# Side-chain swaps in a minibinder against Q56419

The binder covers a surface of the target, UniProt Q56419, where helices bearing both hydrophobic and charged side chains meet arginine-rich loops. Every structure and binding effect here comes from computer models, not measurements.

Target sequence: MEGRTLEEVQEEVFKRHGVLVPKKELEDLAKALEEAGLLLTEKVEARLKEEEEKLKRERPMRLAGLSYPEGEREARAFLEAFRASYPGEGEEARVLLMPHLEPSRVPEVYGAALAALEKTPPPERIYLVGVAHRPLKEKAAALPVPFQTPFGPALPDLPALQALDALLPFELFNTPLAFREEHSLELPLFFLKGRFPEARVLPLLVARRSPELGEALKVVLRDFPGLLVLAVDLSHVGPRFGDTPLTRTLAEEARRRDLGFLERLAEGEPEAALAFLGANPTRIDGVEVVASLLPLLRERKGKVLAHRLDLEAPTLSAVGAGTLVL

Starting binder, with four helices and 104 residues: SMEEKIRELAEKLAKLAQELAELAAQGEDPEELEKKMEEFIRVLLELYELTKEMNNPEAEYWLEMTVELVWEFLDAFREGNVEDAVELLMYIAEAARYLAEALS

Each variant is made from, and compared with, the working design, meaning the best binder so far. All swaps are in the binder.

## L to V at position 45, Y to L at 48, E to Y at 68, F to W at 77

On binder helix 2, L45 grazes target L20 and Y48 grazes target G242. On helix 3, E68 has no regular partner, while F77 rests on target D28, L29 and A32. Is this variant a predicted upgrade for binding?

Result: No, it is a downgrade. It cannot be placed reliably on the target, so contacts cannot identify the responsible swap.

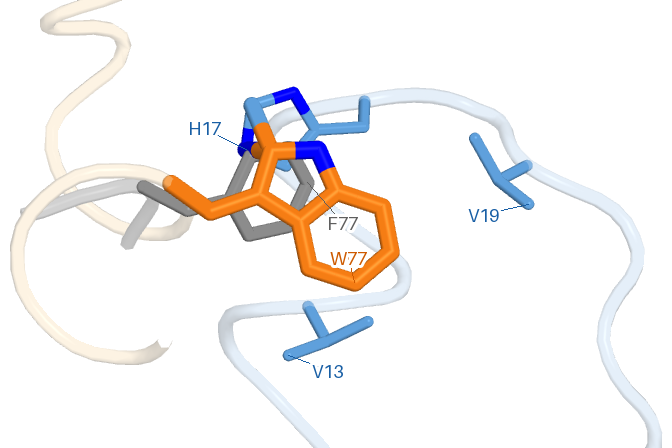
F to W at position 77, with the old binder overlaid on the new pose, the old side chain gray, the new one orange, and target V13, H17 and V19 blue. These views use one predicted model apiece and draw its polar contacts as dashes; the description keeps to bonds found in a majority of the models.

## L to V at position 44, V to I at 67, R to E at 97, Y to M at 98

Binder L44 (helix 2), V67 (helix 3) and R97 (helix 4) lack lasting contacts. Neighboring Y98 lies against target P135 and L136, hydrogen-bonding to the latter's backbone. Claim: this variant and the working design are predicted to bind about equally. True or false?

Result: False; the variant is predicted to bind far better and becomes the working design. Binder M98 gives up the tyrosine's contacts, and I67 brushes target R240. That arginine also gains packing and a backbone hydrogen bond with binder W71, and a salt bridge with binder D75. Engaging this loop may explain the gain, though no swap is isolated.

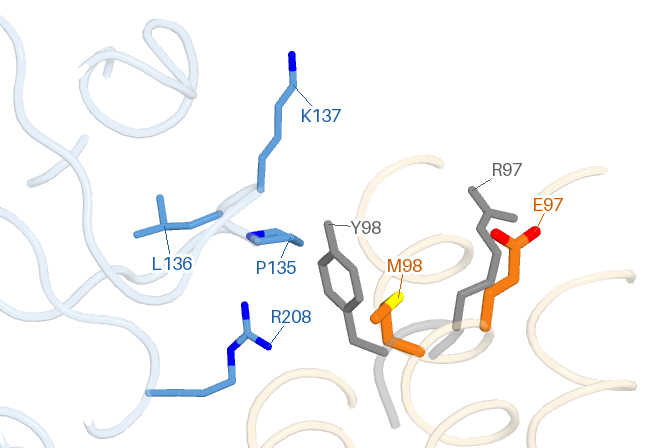
Y to M at position 98 and R to E at 97, with target P135, L136, K137 and R208.

## R to K at position 42, E to Q at 72, D to E at 75

Binder R42 (helix 2) touches target T5 and L6. On helix 3, E72 and D75 form salt bridges with target R134 and R240, respectively. True or false: these swaps change predicted binding very little.

Result: False; modelled binding deteriorates, and the swaps are dropped. Binder K42 disengages, Q72 holds target R134 by only a hydrogen bond, and E75 pairs with target R4, close to the like-charged target E12. Losing the original charge pairs plausibly contributes.

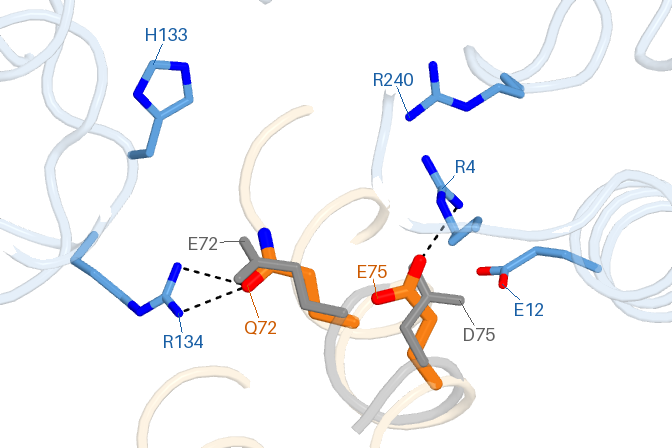
D to E at position 75 and E to Q at 72, with target R4, E12, R134 and R240.

## E to G at position 46, L to E at 69, W to Q at 71, V to Y at 82

Binder E46 (helix 2) meets target V9. On helix 3, L69 touches target R134, and W71 holds target V19 and R240. Binder V82 (helix 4) skims target A32, L33 and L40. Do these swaps impair predicted binding?

Result: Yes, severely, and they are discarded. No dependable pose emerges. Removing hydrophobic bulk, putting glycine in a helix and crowding position 82 are all possible causes.

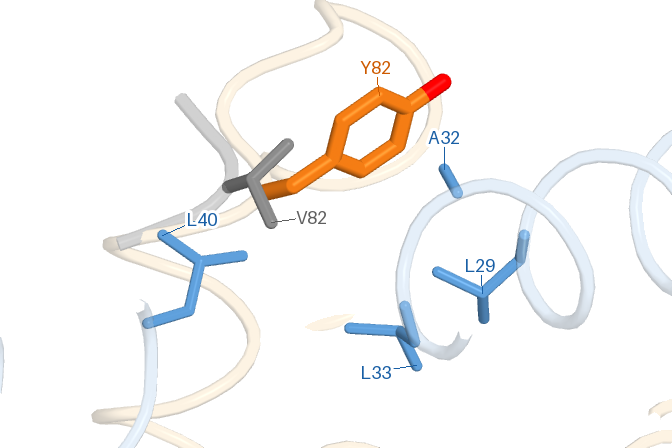
V to Y at position 82, with target L29, A32, L33 and L40.

## L to W at position 23, R to F at 42, L to W at 45, E to Y at 94

Binder L23 (helix 1) has no consistent partner. Binder R42 touches target T5 and L6, binder L45 meets target Q10 and V13, and binder E94 (helix 4) rests on target P135. What is the expected affinity change?

Result: None to speak of, so the working design stays. Binder W23 reaches the helix around target L33, and binder F42 meets target Q10 and V13. Binder W45 spans target V13, H17, F241 and G242, while binder Y94 keeps target P135. The pose shifts and other contacts disappear, perhaps cancelling the added aromatic packing.

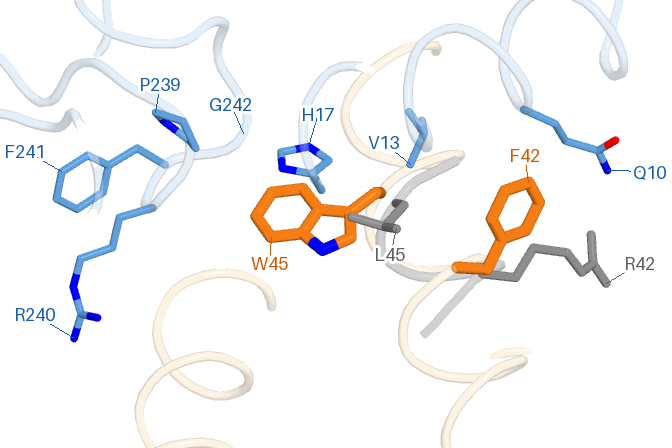
L to W at position 45 and R to F at 42, with the old binder overlaid on the new pose near target Q10, V13, H17 and F241.

## K to E at position 36, M to L at 37, I to V at 41, E to K at 79

On binder helix 2, M37 touches target L29, and I41 meets target V21 and L26. Binder K36 and E79 (helix 3) lack stable contacts. Is this variant a predicted upgrade?

Result: Yes, and it becomes the working design. Binder L37 adds target A30, and V41 adds target L6, while both charge swaps remain unengaged. Helix 2 also gains contacts with target R4, V9 and V13, suggesting a snugger fit that outweighs the loss of binder D75's salt bridge.

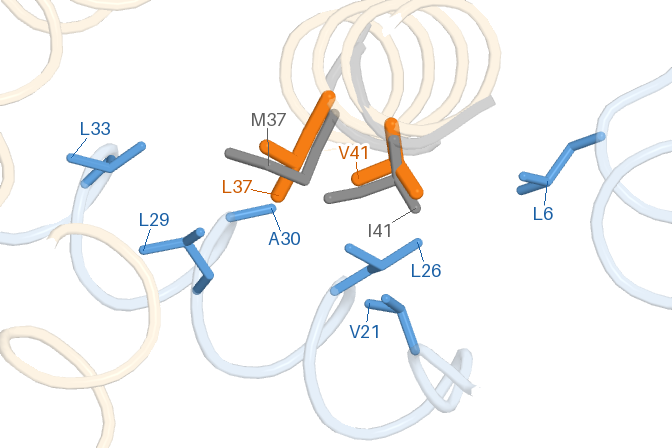
I to V at position 41 and M to L at 37, with target L6, V21, L26, L29 and A30.

## A to K at position 25

Binder A25 (helix 1) lightly contacts target G37, L38 and T41. Claim: this variant and the working design have about equal predicted affinity. True or false?

Result: True, and the swap is not kept. Binder K25 forms a salt bridge with target E42, but binder E49 loses one with target R4, possibly an even trade.

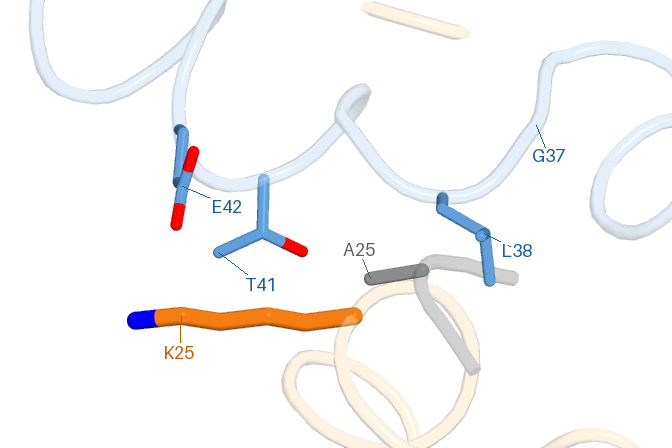
A to K at position 25, with target G37, L38, T41 and E42.

## T to A at position 66

Binder T66 (helix 3) makes no persistent contact with the target. True or false: this swap changes predicted binding very little.

Result: False; computed binding weakens, so threonine stays. Alanine is equally unengaged, and the mixed contact changes elsewhere offer no clear explanation. Threonine may support the binder's own packing.

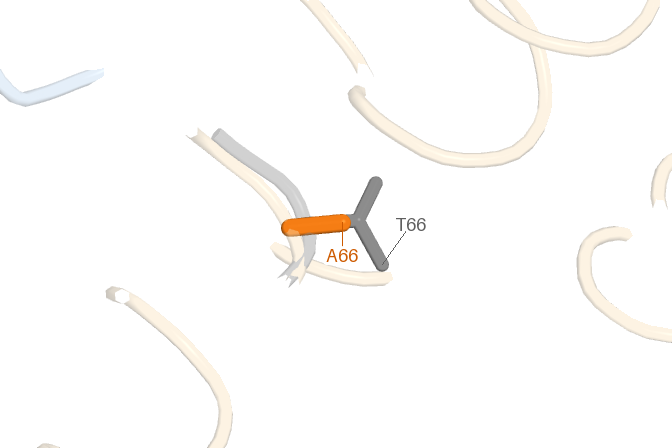
T to A at position 66, with no target residue near enough to draw.

## A to G at position 25, L to I at 33, E to Q at 64

Binder A25 brushes target G37, L38 and T41, and binder L33 (helix 2) touches target A30 and E34. Binder E64 (helix 3) forms a salt bridge with target R283. Do these swaps impair predicted binding?

Result: No, they improve it and are carried forward. Binder I33 adds target L33, G25 stays in light contact, and Q64 lies against target R283 without the salt bridge. Better hydrophobic packing may help, but the swaps' effects cannot be separated.

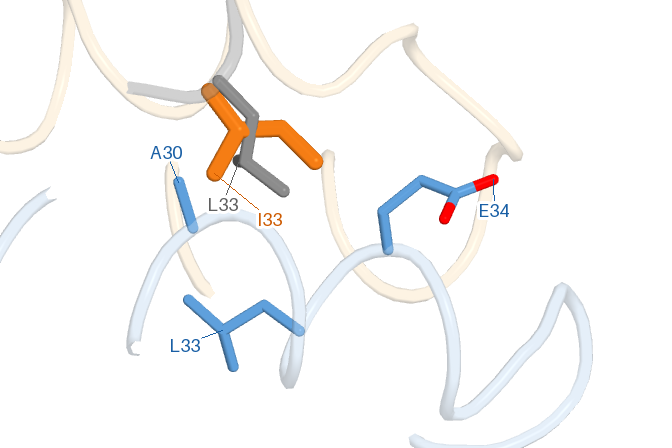
L to I at position 33, with target A30, L33 and E34.

## T to D at position 51, M to K at 54, Q to S at 64

In the binder loop after helix 2, T51 hydrogen-bonds to the backbone of target G242, and M54 is unengaged. Binder Q64 touches target R283. What is the expected affinity change?

Result: Essentially none, so the working design stands. Binder D51 trades its hydrogen bond for a salt bridge with target R16, K54 meets target P281, and S64 retains target R283. Binder K52 loses its bridge to target D243, perhaps offsetting the gains.

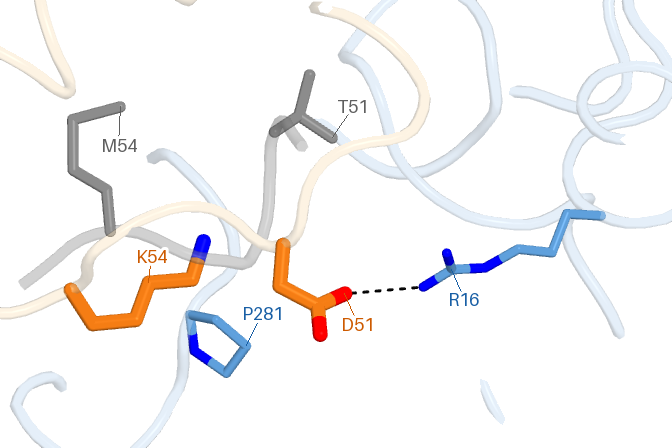
T to D at position 51 and M to K at 54, with the old binder overlaid on the new pose near target R16 and P281.

## E to K at position 34

Binder E34 (helix 2) forms a salt bridge with target K23 but sits against the like-charged target E27. Is lysine a predicted upgrade?

Result: No, it is a sideways move and is not adopted. Binder K34 rests on target A30. Removing a repulsion along with an attraction probably evens out.

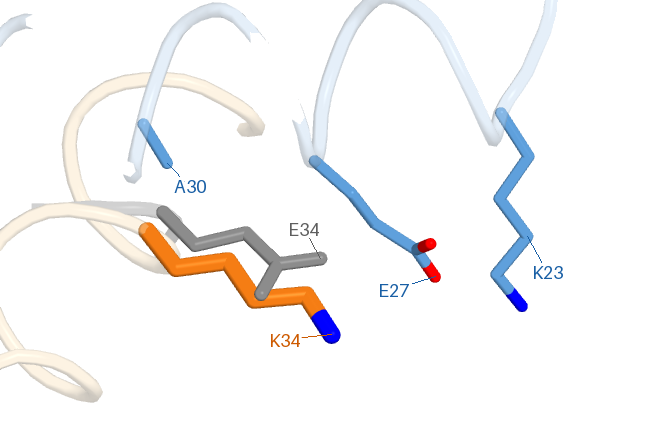
E to K at position 34, with target K23, E27 and A30.

## V to I at position 41

Binder V41 nestles among target L6, V21 and L26. Claim: restoring isoleucine gives about equal predicted binding. True or false?

Result: True, and valine stays. Isoleucine touches the same residues, suggesting that this patch accepts either and that valine alone does not explain the earlier gain.

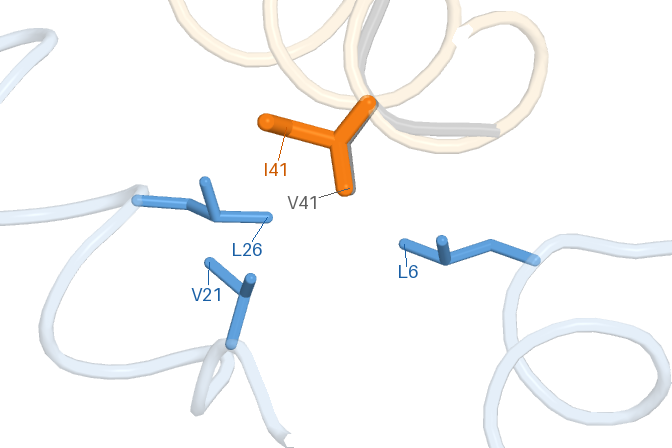
V to I at position 41, with target L6, V21 and L26.

## V to I at position 41, E to D at 60, L to M at 74

Binder V41 contacts target L6, V21 and L26. On binder helix 3, E60 has no regular partner and L74 grazes target V21. True or false: these swaps change predicted binding very little.

Result: True, and none is kept. In a shifted pose, binder I41 meets target H17 and V21, binder D60 touches target T282, and binder M74 covers target V21 and E25. Losses elsewhere, including binder L37's contact with target L29, may balance these additions.

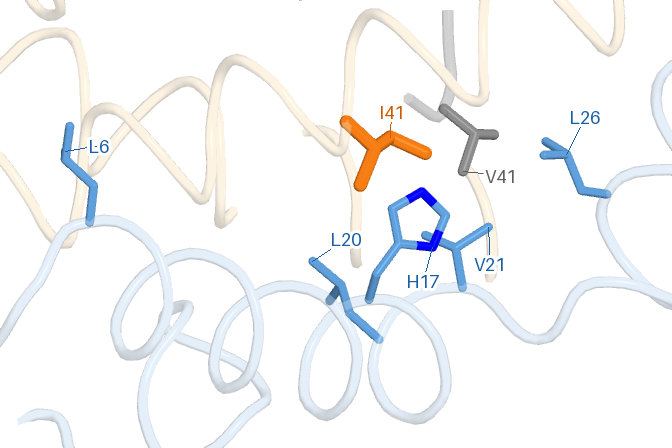
V to I at position 41, with target L6, H17, L20, V21 and L26.

## E to R at position 34

Binder E34 still pairs with target K23 while lying beside target E27. Does arginine impair predicted binding?

Result: No; modelled binding is left intact but no stronger, so glutamate stays. Binder R34 bridges to target E27 and touches target A30, but now faces the like-charged target K23. Either charge apparently meets a compromise here.

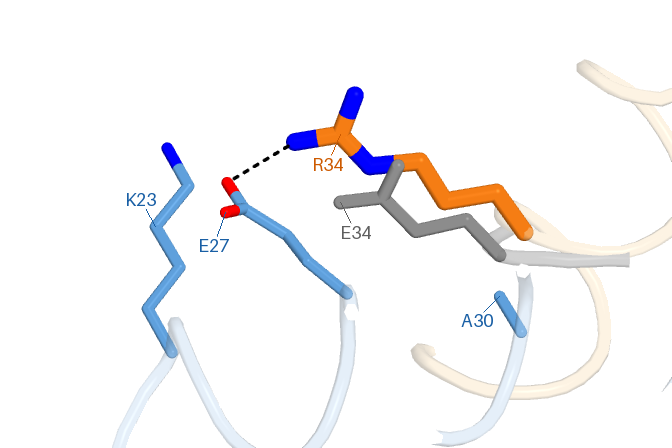
E to R at position 34, with target K23, E27 and A30.

## The overall best design

The best design is the variant that introduces G25, I33 and Q64 into the binder. It inherits V44, I67, E97 and M98, along with E36, L37, V41 and K79, and is predicted to bind far better than the start.

Final sequence: SMEEKIRELAEKLAKLAQELAELAGQGEDPEEIEKELEEFVRVVLELYELTKEMNNPEAEYWLQMTIELVWEFLDAFRKGNVEDAVELLMYIAEAAEMLAEALS

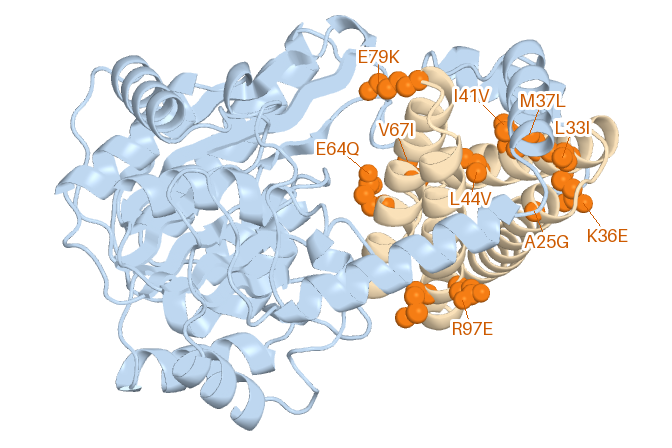
The final complex, with the target pale blue, the binder pale orange and side chains that differ from the start as orange spheres.

## What this target wants

The predictions favor aliphatic side chains at binder positions 33, 37, 41 and 45, facing hydrophobic target residues such as L6, V13, L26, L29 and L33. Valine and isoleucine serve equally at 41.

Against the target's loops, the favored design places large hydrophobic residues at binder Y48, Y61, W62, M65, L69, W71 and Y91. Acidic binder residues pair with target arginines: E58 with R208, E72 with R134, and E83 and E87 with R47. These roles are inferred from modelled contacts and, for some positions, grouped swaps.

The predictions argue against alanine at binder position 66, and against the combinations that strip hydrophobic bulk from 45 and 48 or from 69 and 71, or that alter 42, 72 and 75 together. Extra aromatics, lysine at 25 and charge reversal at 34 bring no expected benefit, so a new contact is best judged alongside those it displaces.